Client: The target is a NifU family protein from Planctomycetota.

Target sequence: MSNARNLPTDVTTAADAGSPTKFPSAKEVQRVLELVRPAVREDGGDVEFVSIDDDGLVKVRFHGACVGCPSAGMTLHHGIERALRTELGAGIRVESVP

Starting minibinder: SRRRRRILRRVRRKLLRRRGAPLPAFLVHVSHTAGKAAYEVEAFSNLSPRERREFIEAVFEIAREIARRRGIAEEVEELKRDYLANQ

The two are predicted to dock like this:
């Protein structure tokens, strides 16, 4: 009786605060990454999808001319991460892996 | 400065090739191209922070001109602000 008013009414806040069920699938991430791969390939590199975890962290791997490139961080954050957040949700974060 | 002008001509060609790409792809292309071009200039020239910023702004001006023809210049401006804020 009283619990319906209050404890599940954490409902008023917690469920909206970042439901894990709102993070995209690996397939949705890969779809967005396919849109951006041509630009990277033009310069002799590539970017590979590795994983997405339950916290919305996407891991990618650079290949070819993009490996060790001083500008790779700008491509990662101002290109890929920005695109993923815009298309699939602001909770998405991206890291590159070796 | 002859090398710098050559790099900017290459930037223009690269961006024009993808001018019709979906918006997210075009914006990634701009970020990627700007980073590679700045790195290329720095390989042969010691740029002051001001000169580096001016070069990056020149790249974004090219991108903005191309973007204006399809009505997405504001999106390029927003990207430029984000890009330069994290220098």
């Amino acid at each position: 009786m009283s619990n319906a008013r209050n404890l599940p009414t954490d409902v008023t806040t917690a469920a909206d605060a970042g439901s894990p069920t709102k993070f995209p699938s690996a397939k949705e991430v890969q779809r967005v990454l396919e849109l951006v791969r041509p630009a990277v390939r033009e310069d002799g590199g590539d970017v590979e999808f590795v994983s997405i975890d339950d916290d919305g962290l996407v891991k990618v791997r650079f290949h070819g001319a993009c490996v060790g490139c001083p500008s790779a961080g700008m491509t990662l954050h101002h290109g890929i991460e920005r695109a993923l957040r815009t298309e699939l949700g602001a909770g998405i974060r991206v890291e590159s892996v070796p | 400065s002859r090398r710098r002008r050559r790099i900017l001509r290459r930037v223009r060609r690269k961006l024009l090739r993808r001018r019709g790409a979906p918006l997210p792809a075009f914006l990634v292309h701009v970020s990627h191209t700007a980073g590679k071009a700045a790195y290329e200039v720095e390989a042969f020239s010691n740029l002051s922070p001001r000169e580096r910023r001016e070069f990056i702004e020149a790249v974004f001006e090219i991108a903005r001109e191309i973007a204006r023809r399809r009505g997405i210049a504001e999106e390029v401006e927003e990207l430029k602000r984000d890009y330069l804020a994290n220098q």

Consultant: Structures and binding outcomes alike are computed here, not measured.

Client: Does predicted binding get worse or better with the binder mutations P22M and H29W?

Consultant: Worse, most likely. Loop position 22 only grazes the target's L35 either way. In helix 2, H29 rests on the target's A39, while tryptophan also covers P38 and E42. That broader contact doesn't explain the decline, and the starting design remains the running best.

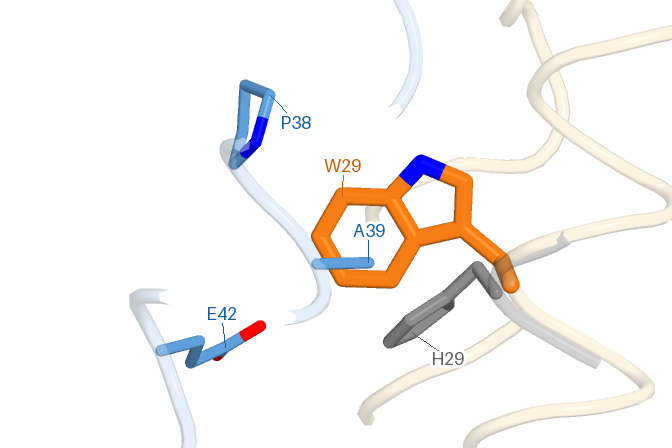
H29W beside target P38, A39 and E42, with the old side chain gray, the new one orange and target residues blue. These views use one predicted model apiece and draw its polar contacts as dashes; the description keeps to bonds found in a majority of the models.

Client: Is the K36Y, L79W variant a stronger binder than the running best?

Consultant: No, it is predicted to be weaker. In helix 2, tyrosine keeps lysine's contact with target D43 and adds A65, A72 and a hydrogen bond to the C66 backbone. In helix 4, tryptophan touches target G79 as well as R82. However, the binder's S31 and H32 lose hydrogen bonds to target H78 and T75, which may outweigh the gains. Both mutations are dropped.

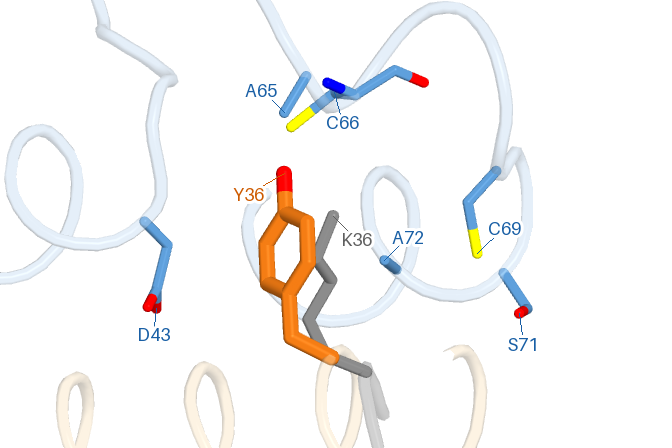
K36Y with target D43, A65, C66 and A72.

Client: What is the predicted consequence of H29L?

Consultant: Improvement. Both side chains lie against the target's A39, and nonpolar leucine plausibly suits that methyl group better, while also favoring a helix. H29L is carried forward.

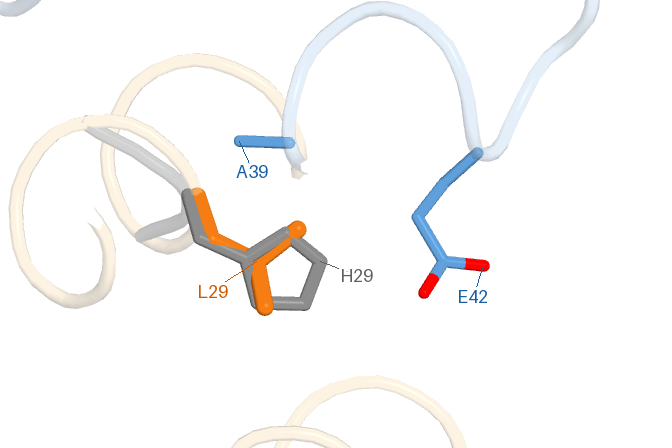
H29L with target A39 and E42.

Client: Would Y83Q with Q87L bind better or worse than the running best?

Consultant: Far worse, by prediction, so neither stays. Position 83 in helix 4 still meets target M74 and H78, and terminal position 87 still just brushes M74. The binder's S31 loses its hydrogen bond to target H78. Removing the aromatic ring may matter, but this step doesn't separate the mutations.

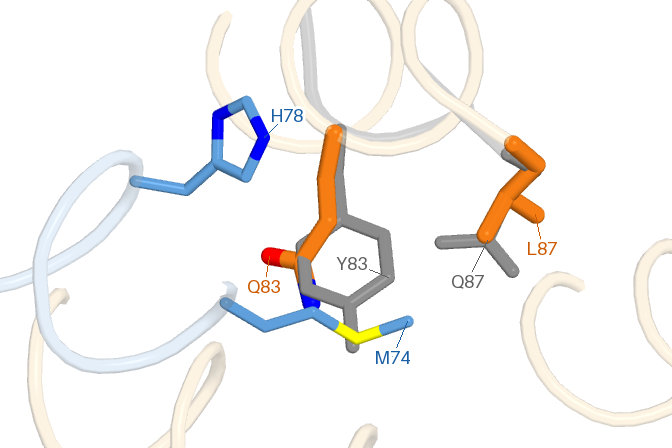
Y83Q and Q87L with target M74 and H78.

Client: Does binding get worse or better with T33L and K36R?

Consultant: Better, the prediction says. In helix 2, T33 has no consistent partner, whereas leucine leans on target D43. Arginine turns lysine's simple contact with D43 into a salt bridge, and it both touches target A65 and hydrogen-bonds to its backbone. The binder's H32 gives up its bond to D43. The mutations share the credit, and both are kept.

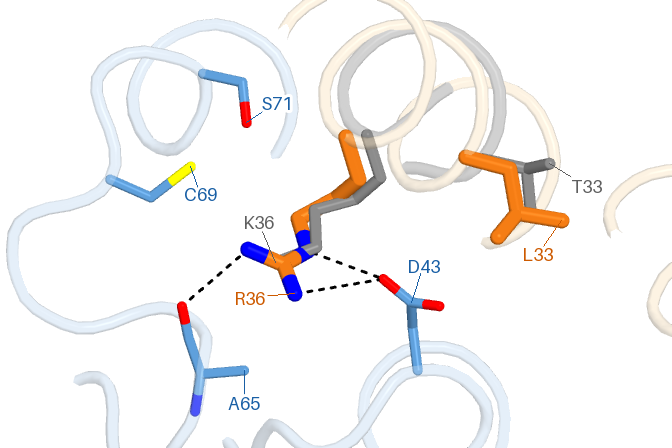
K36R and T33L with target D43, A65, C69 and S71.

Client: Is the L29V variant stronger than the running best?

Consultant: No, it is expected to be much weaker. In the running best, L29 reaches both A39 and E42 of the target, but valine reaches only A39. Its shorter length and its branching next to the backbone, which helices tolerate less well, are likely causes. Leucine stays.

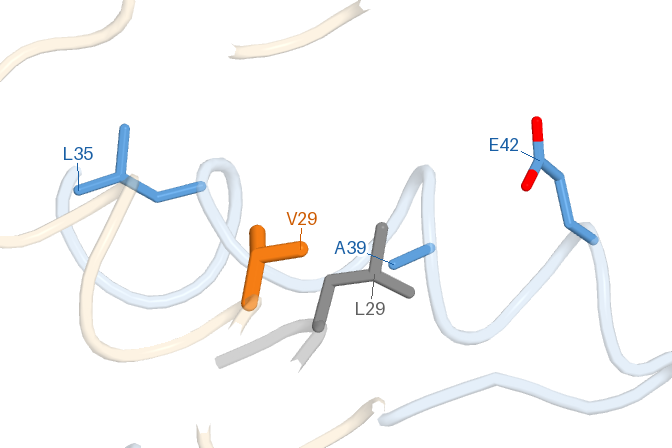
L29V with target L35, A39 and E42.

Client: What verdict describes the computed effect of Y83H?

Consultant: Decline. Histidine touches target M74 and H78 just as tyrosine does, so those contacts give no clear reason. The glutamine variant also falls back, suggesting that this site prefers a large aromatic ring to a smaller polar group. Y83 is retained.

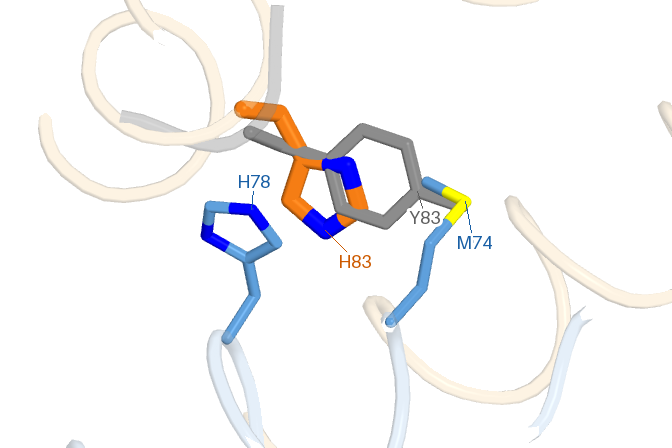
Y83H with target M74 and H78.

Client: Would R18H bind better or worse than the running best?

Consultant: Neither; predicted binding is about the same. R18, in helix 1, lies against target E42. Histidine hydrogen-bonds to E42 and touches target P38, while the binder's S31 and L33 lose some packing. The changes may cancel out, and R18 stays.

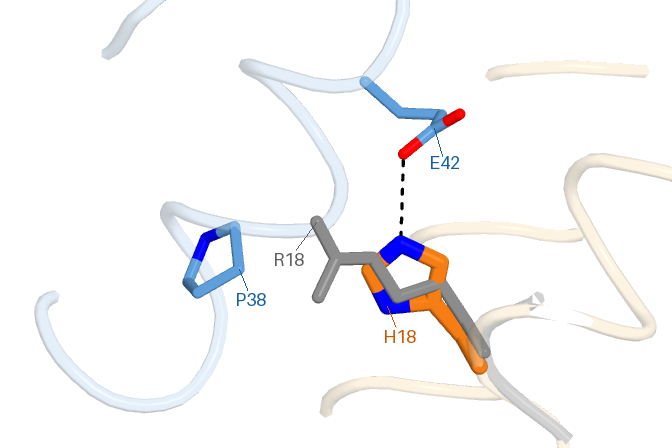
R18H with target P38 and E42.

Client: Does modelled binding get worse or better with R36H?

Consultant: Worse, most likely. Histidine offers a hydrogen bond to target D43 and contact with C69, but loses the salt bridge and the hold on A65. Being shorter and mostly uncharged, it probably cannot do both of arginine's jobs, so arginine remains.

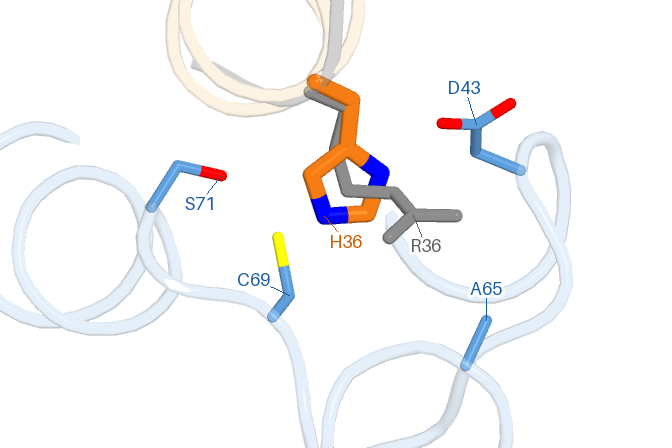
R36H with target D43, A65 and C69.

Client: Is the R17E, L29F variant a stronger binder?

Consultant: No, it is computed to be far weaker and is set aside. In helix 1, R17 forms a salt bridge with target E42, whereas glutamate puts two negative charges side by side. The binder's K14 also loses its bridge to target D43. Phenylalanine keeps leucine's partners, so the charge reversal is the likelier cause, though it isn't isolated.

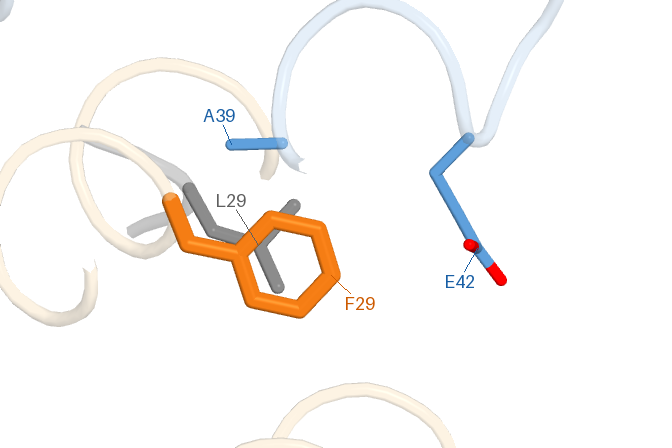
L29F with target A39 and E42.

Client: Briefly, what is the predicted consequence of K14H with L33Y?

Consultant: A steep decline. K14, in helix 1, lies along target E42 and forms a salt bridge with D43, which the binder's L33 also touches. Both replacements merely skim E42, and the binder's R36 loses its hydrogen bond to target A65. The hold on this acidic patch seems to loosen, and neither mutation is kept.

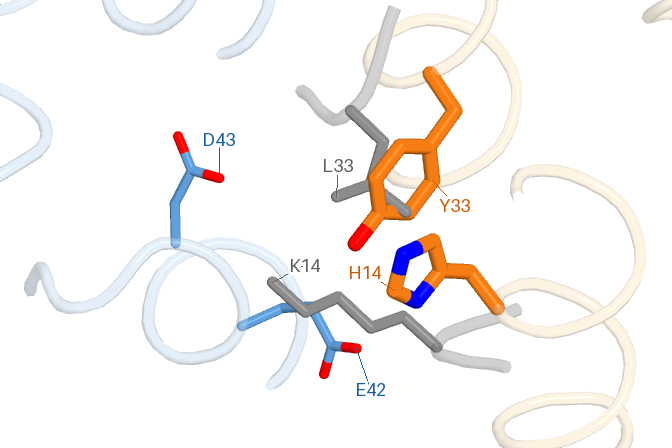
K14H and L33Y with target E42 and D43.

Client: Would V28I with L79R bind better or worse?

Consultant: Far worse in the prediction, which cannot place this binder reliably, so the pair is discarded. In the running best, V28 of helix 2 nestles among target V36, A39 and G79, and the binder's L79 lies against target R82. Isoleucine might crowd the first site and arginine might repel R82, but both ideas are conjecture.

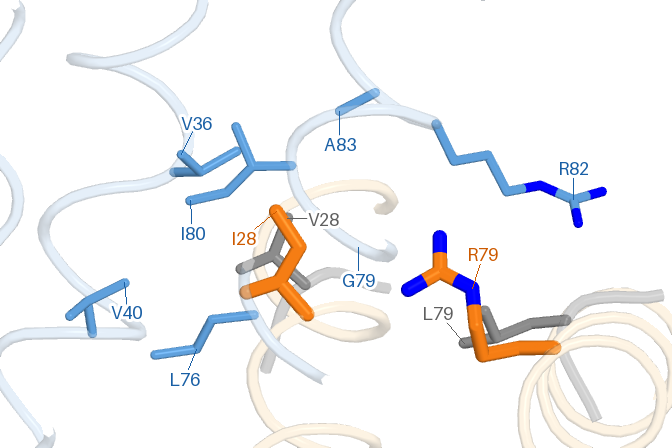
V28I and L79R with target V36, G79, I80 and R82.

Client: Does predicted binding get worse or better with H32Q and R36V?

Consultant: Worse, most likely. H32, in helix 2, sits against target V40 and T75 and hydrogen-bonds to T75; glutamine makes only a bond to the V40 backbone. Valine at 36 hardly reaches target D43 and A72, giving up arginine's salt bridge and backbone bond. Either loss could matter, and the running best stands.

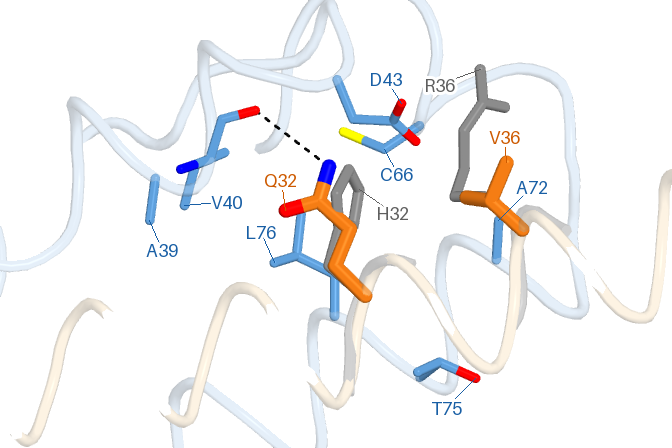
H32Q and R36V with target V40, D43, A72 and T75.

Client: Is the R17K, R36M variant stronger than the running best?

Consultant: No, it is modelled as much weaker. Lysine preserves the salt bridge to target E42, though not the packing. Methionine touches target C69 but loses D43 and A65. That fits a preference for positive charge at 36, although R17K may contribute. Neither goes forward.

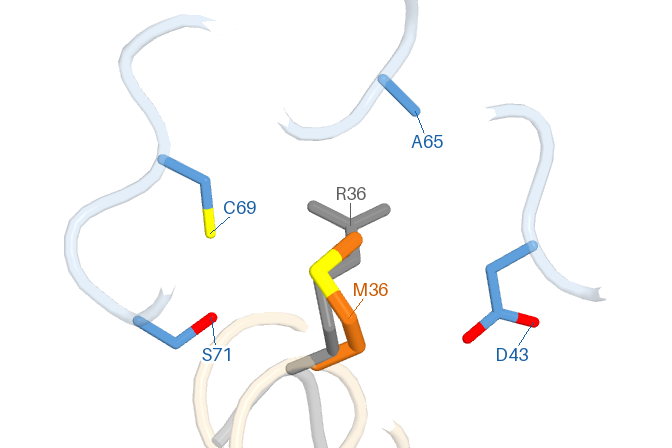
R36M with target D43, A65 and C69.

Client: How would you sum up the expected effect of L29I?

Consultant: A large decline. Like valine, isoleucine keeps target A39 but loses E42, and the binder's V28 slips off A39. Isoleucine and leucine are the same size, so shape, particularly branching next to the backbone, is the probable cause. L29 stays.

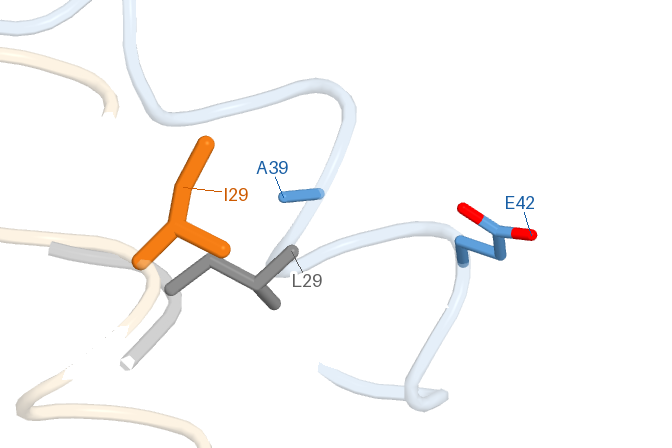
L29I with target A39 and E42.

Client: Would S31V bind better or worse than the running best?

Consultant: Better, by prediction, and it is kept. S31, in helix 2, touches target H78 and hydrogen-bonds to its backbone. Valine gives up that bond but covers both H78 and G79, and a nonpolar group plausibly fits well over glycine's exposed surface. The binder's D82 also gains a hydrogen bond to target H78, while the binder's Y83 loses contact with it.

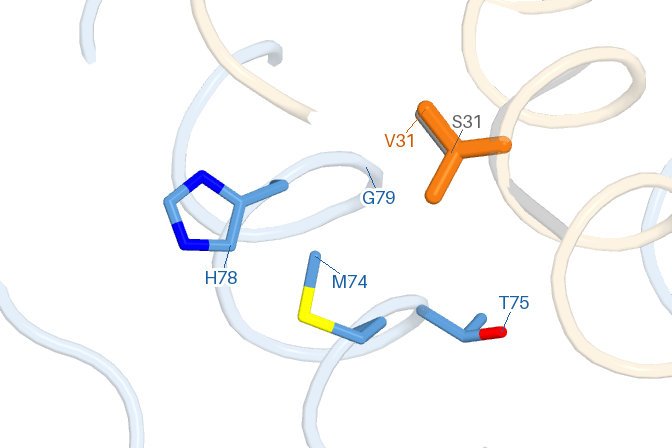
S31V with target M74, T75, H78 and G79.

Client: Which design is best overall?

Consultant: The one carrying H29L, S31V, T33L and K36R. It is predicted to bind far better than the start, with a confidently modelled interface.

Final sequence: SRRRRRILRRVRRKLLRRRGAPLPAFLVLVVHLAGRAAYEVEAFSNLSPRERREFIEAVFEIAREIARRRGIAEEVEELKRDYLANQ

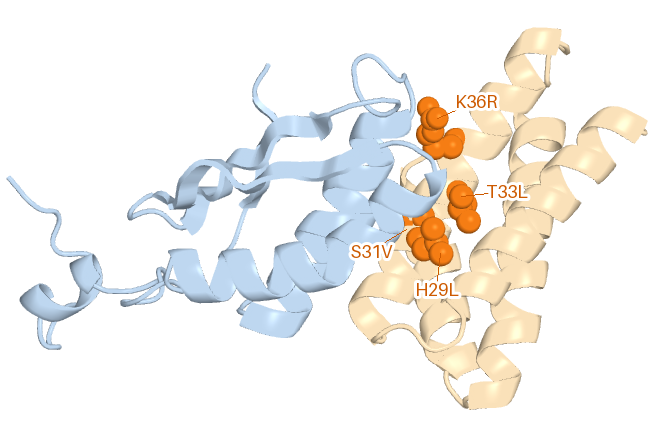
The whole final complex, with the target pale blue, the binder pale orange and the side chains that differ from the start as orange spheres.

Client: What does this target want from a binder?

Consultant: The predictions favor a well-fitted nonpolar face on helix 2: V28 against target V36, A39, G79 and I80, L29 across target A39 and E42, and V31 over target H78 and G79. Beside them, H32 supplies a ring that meets target V40 and hydrogen-bonds to T75.

For the target's acidic E42 and D43, they favor long, positive side chains at binder positions 14, 17 and 36, with leucine alongside at 33. Arginine at 36 also reaches the target's A65 backbone. On helix 4, they favor tyrosine at 83 against target M74, while the binder's L79 and D82 meet target R82. Binder position 18 tolerates histidine.

They disfavor valine or isoleucine at 29, and histidine at 36 or 83. Paired mutations suggest, less firmly, avoiding negative charge at 17, loss of charge at 14 or 36, and extra bulk at 28 combined with positive charge at 79. Large aromatics that add contacts do not necessarily improve predicted binding.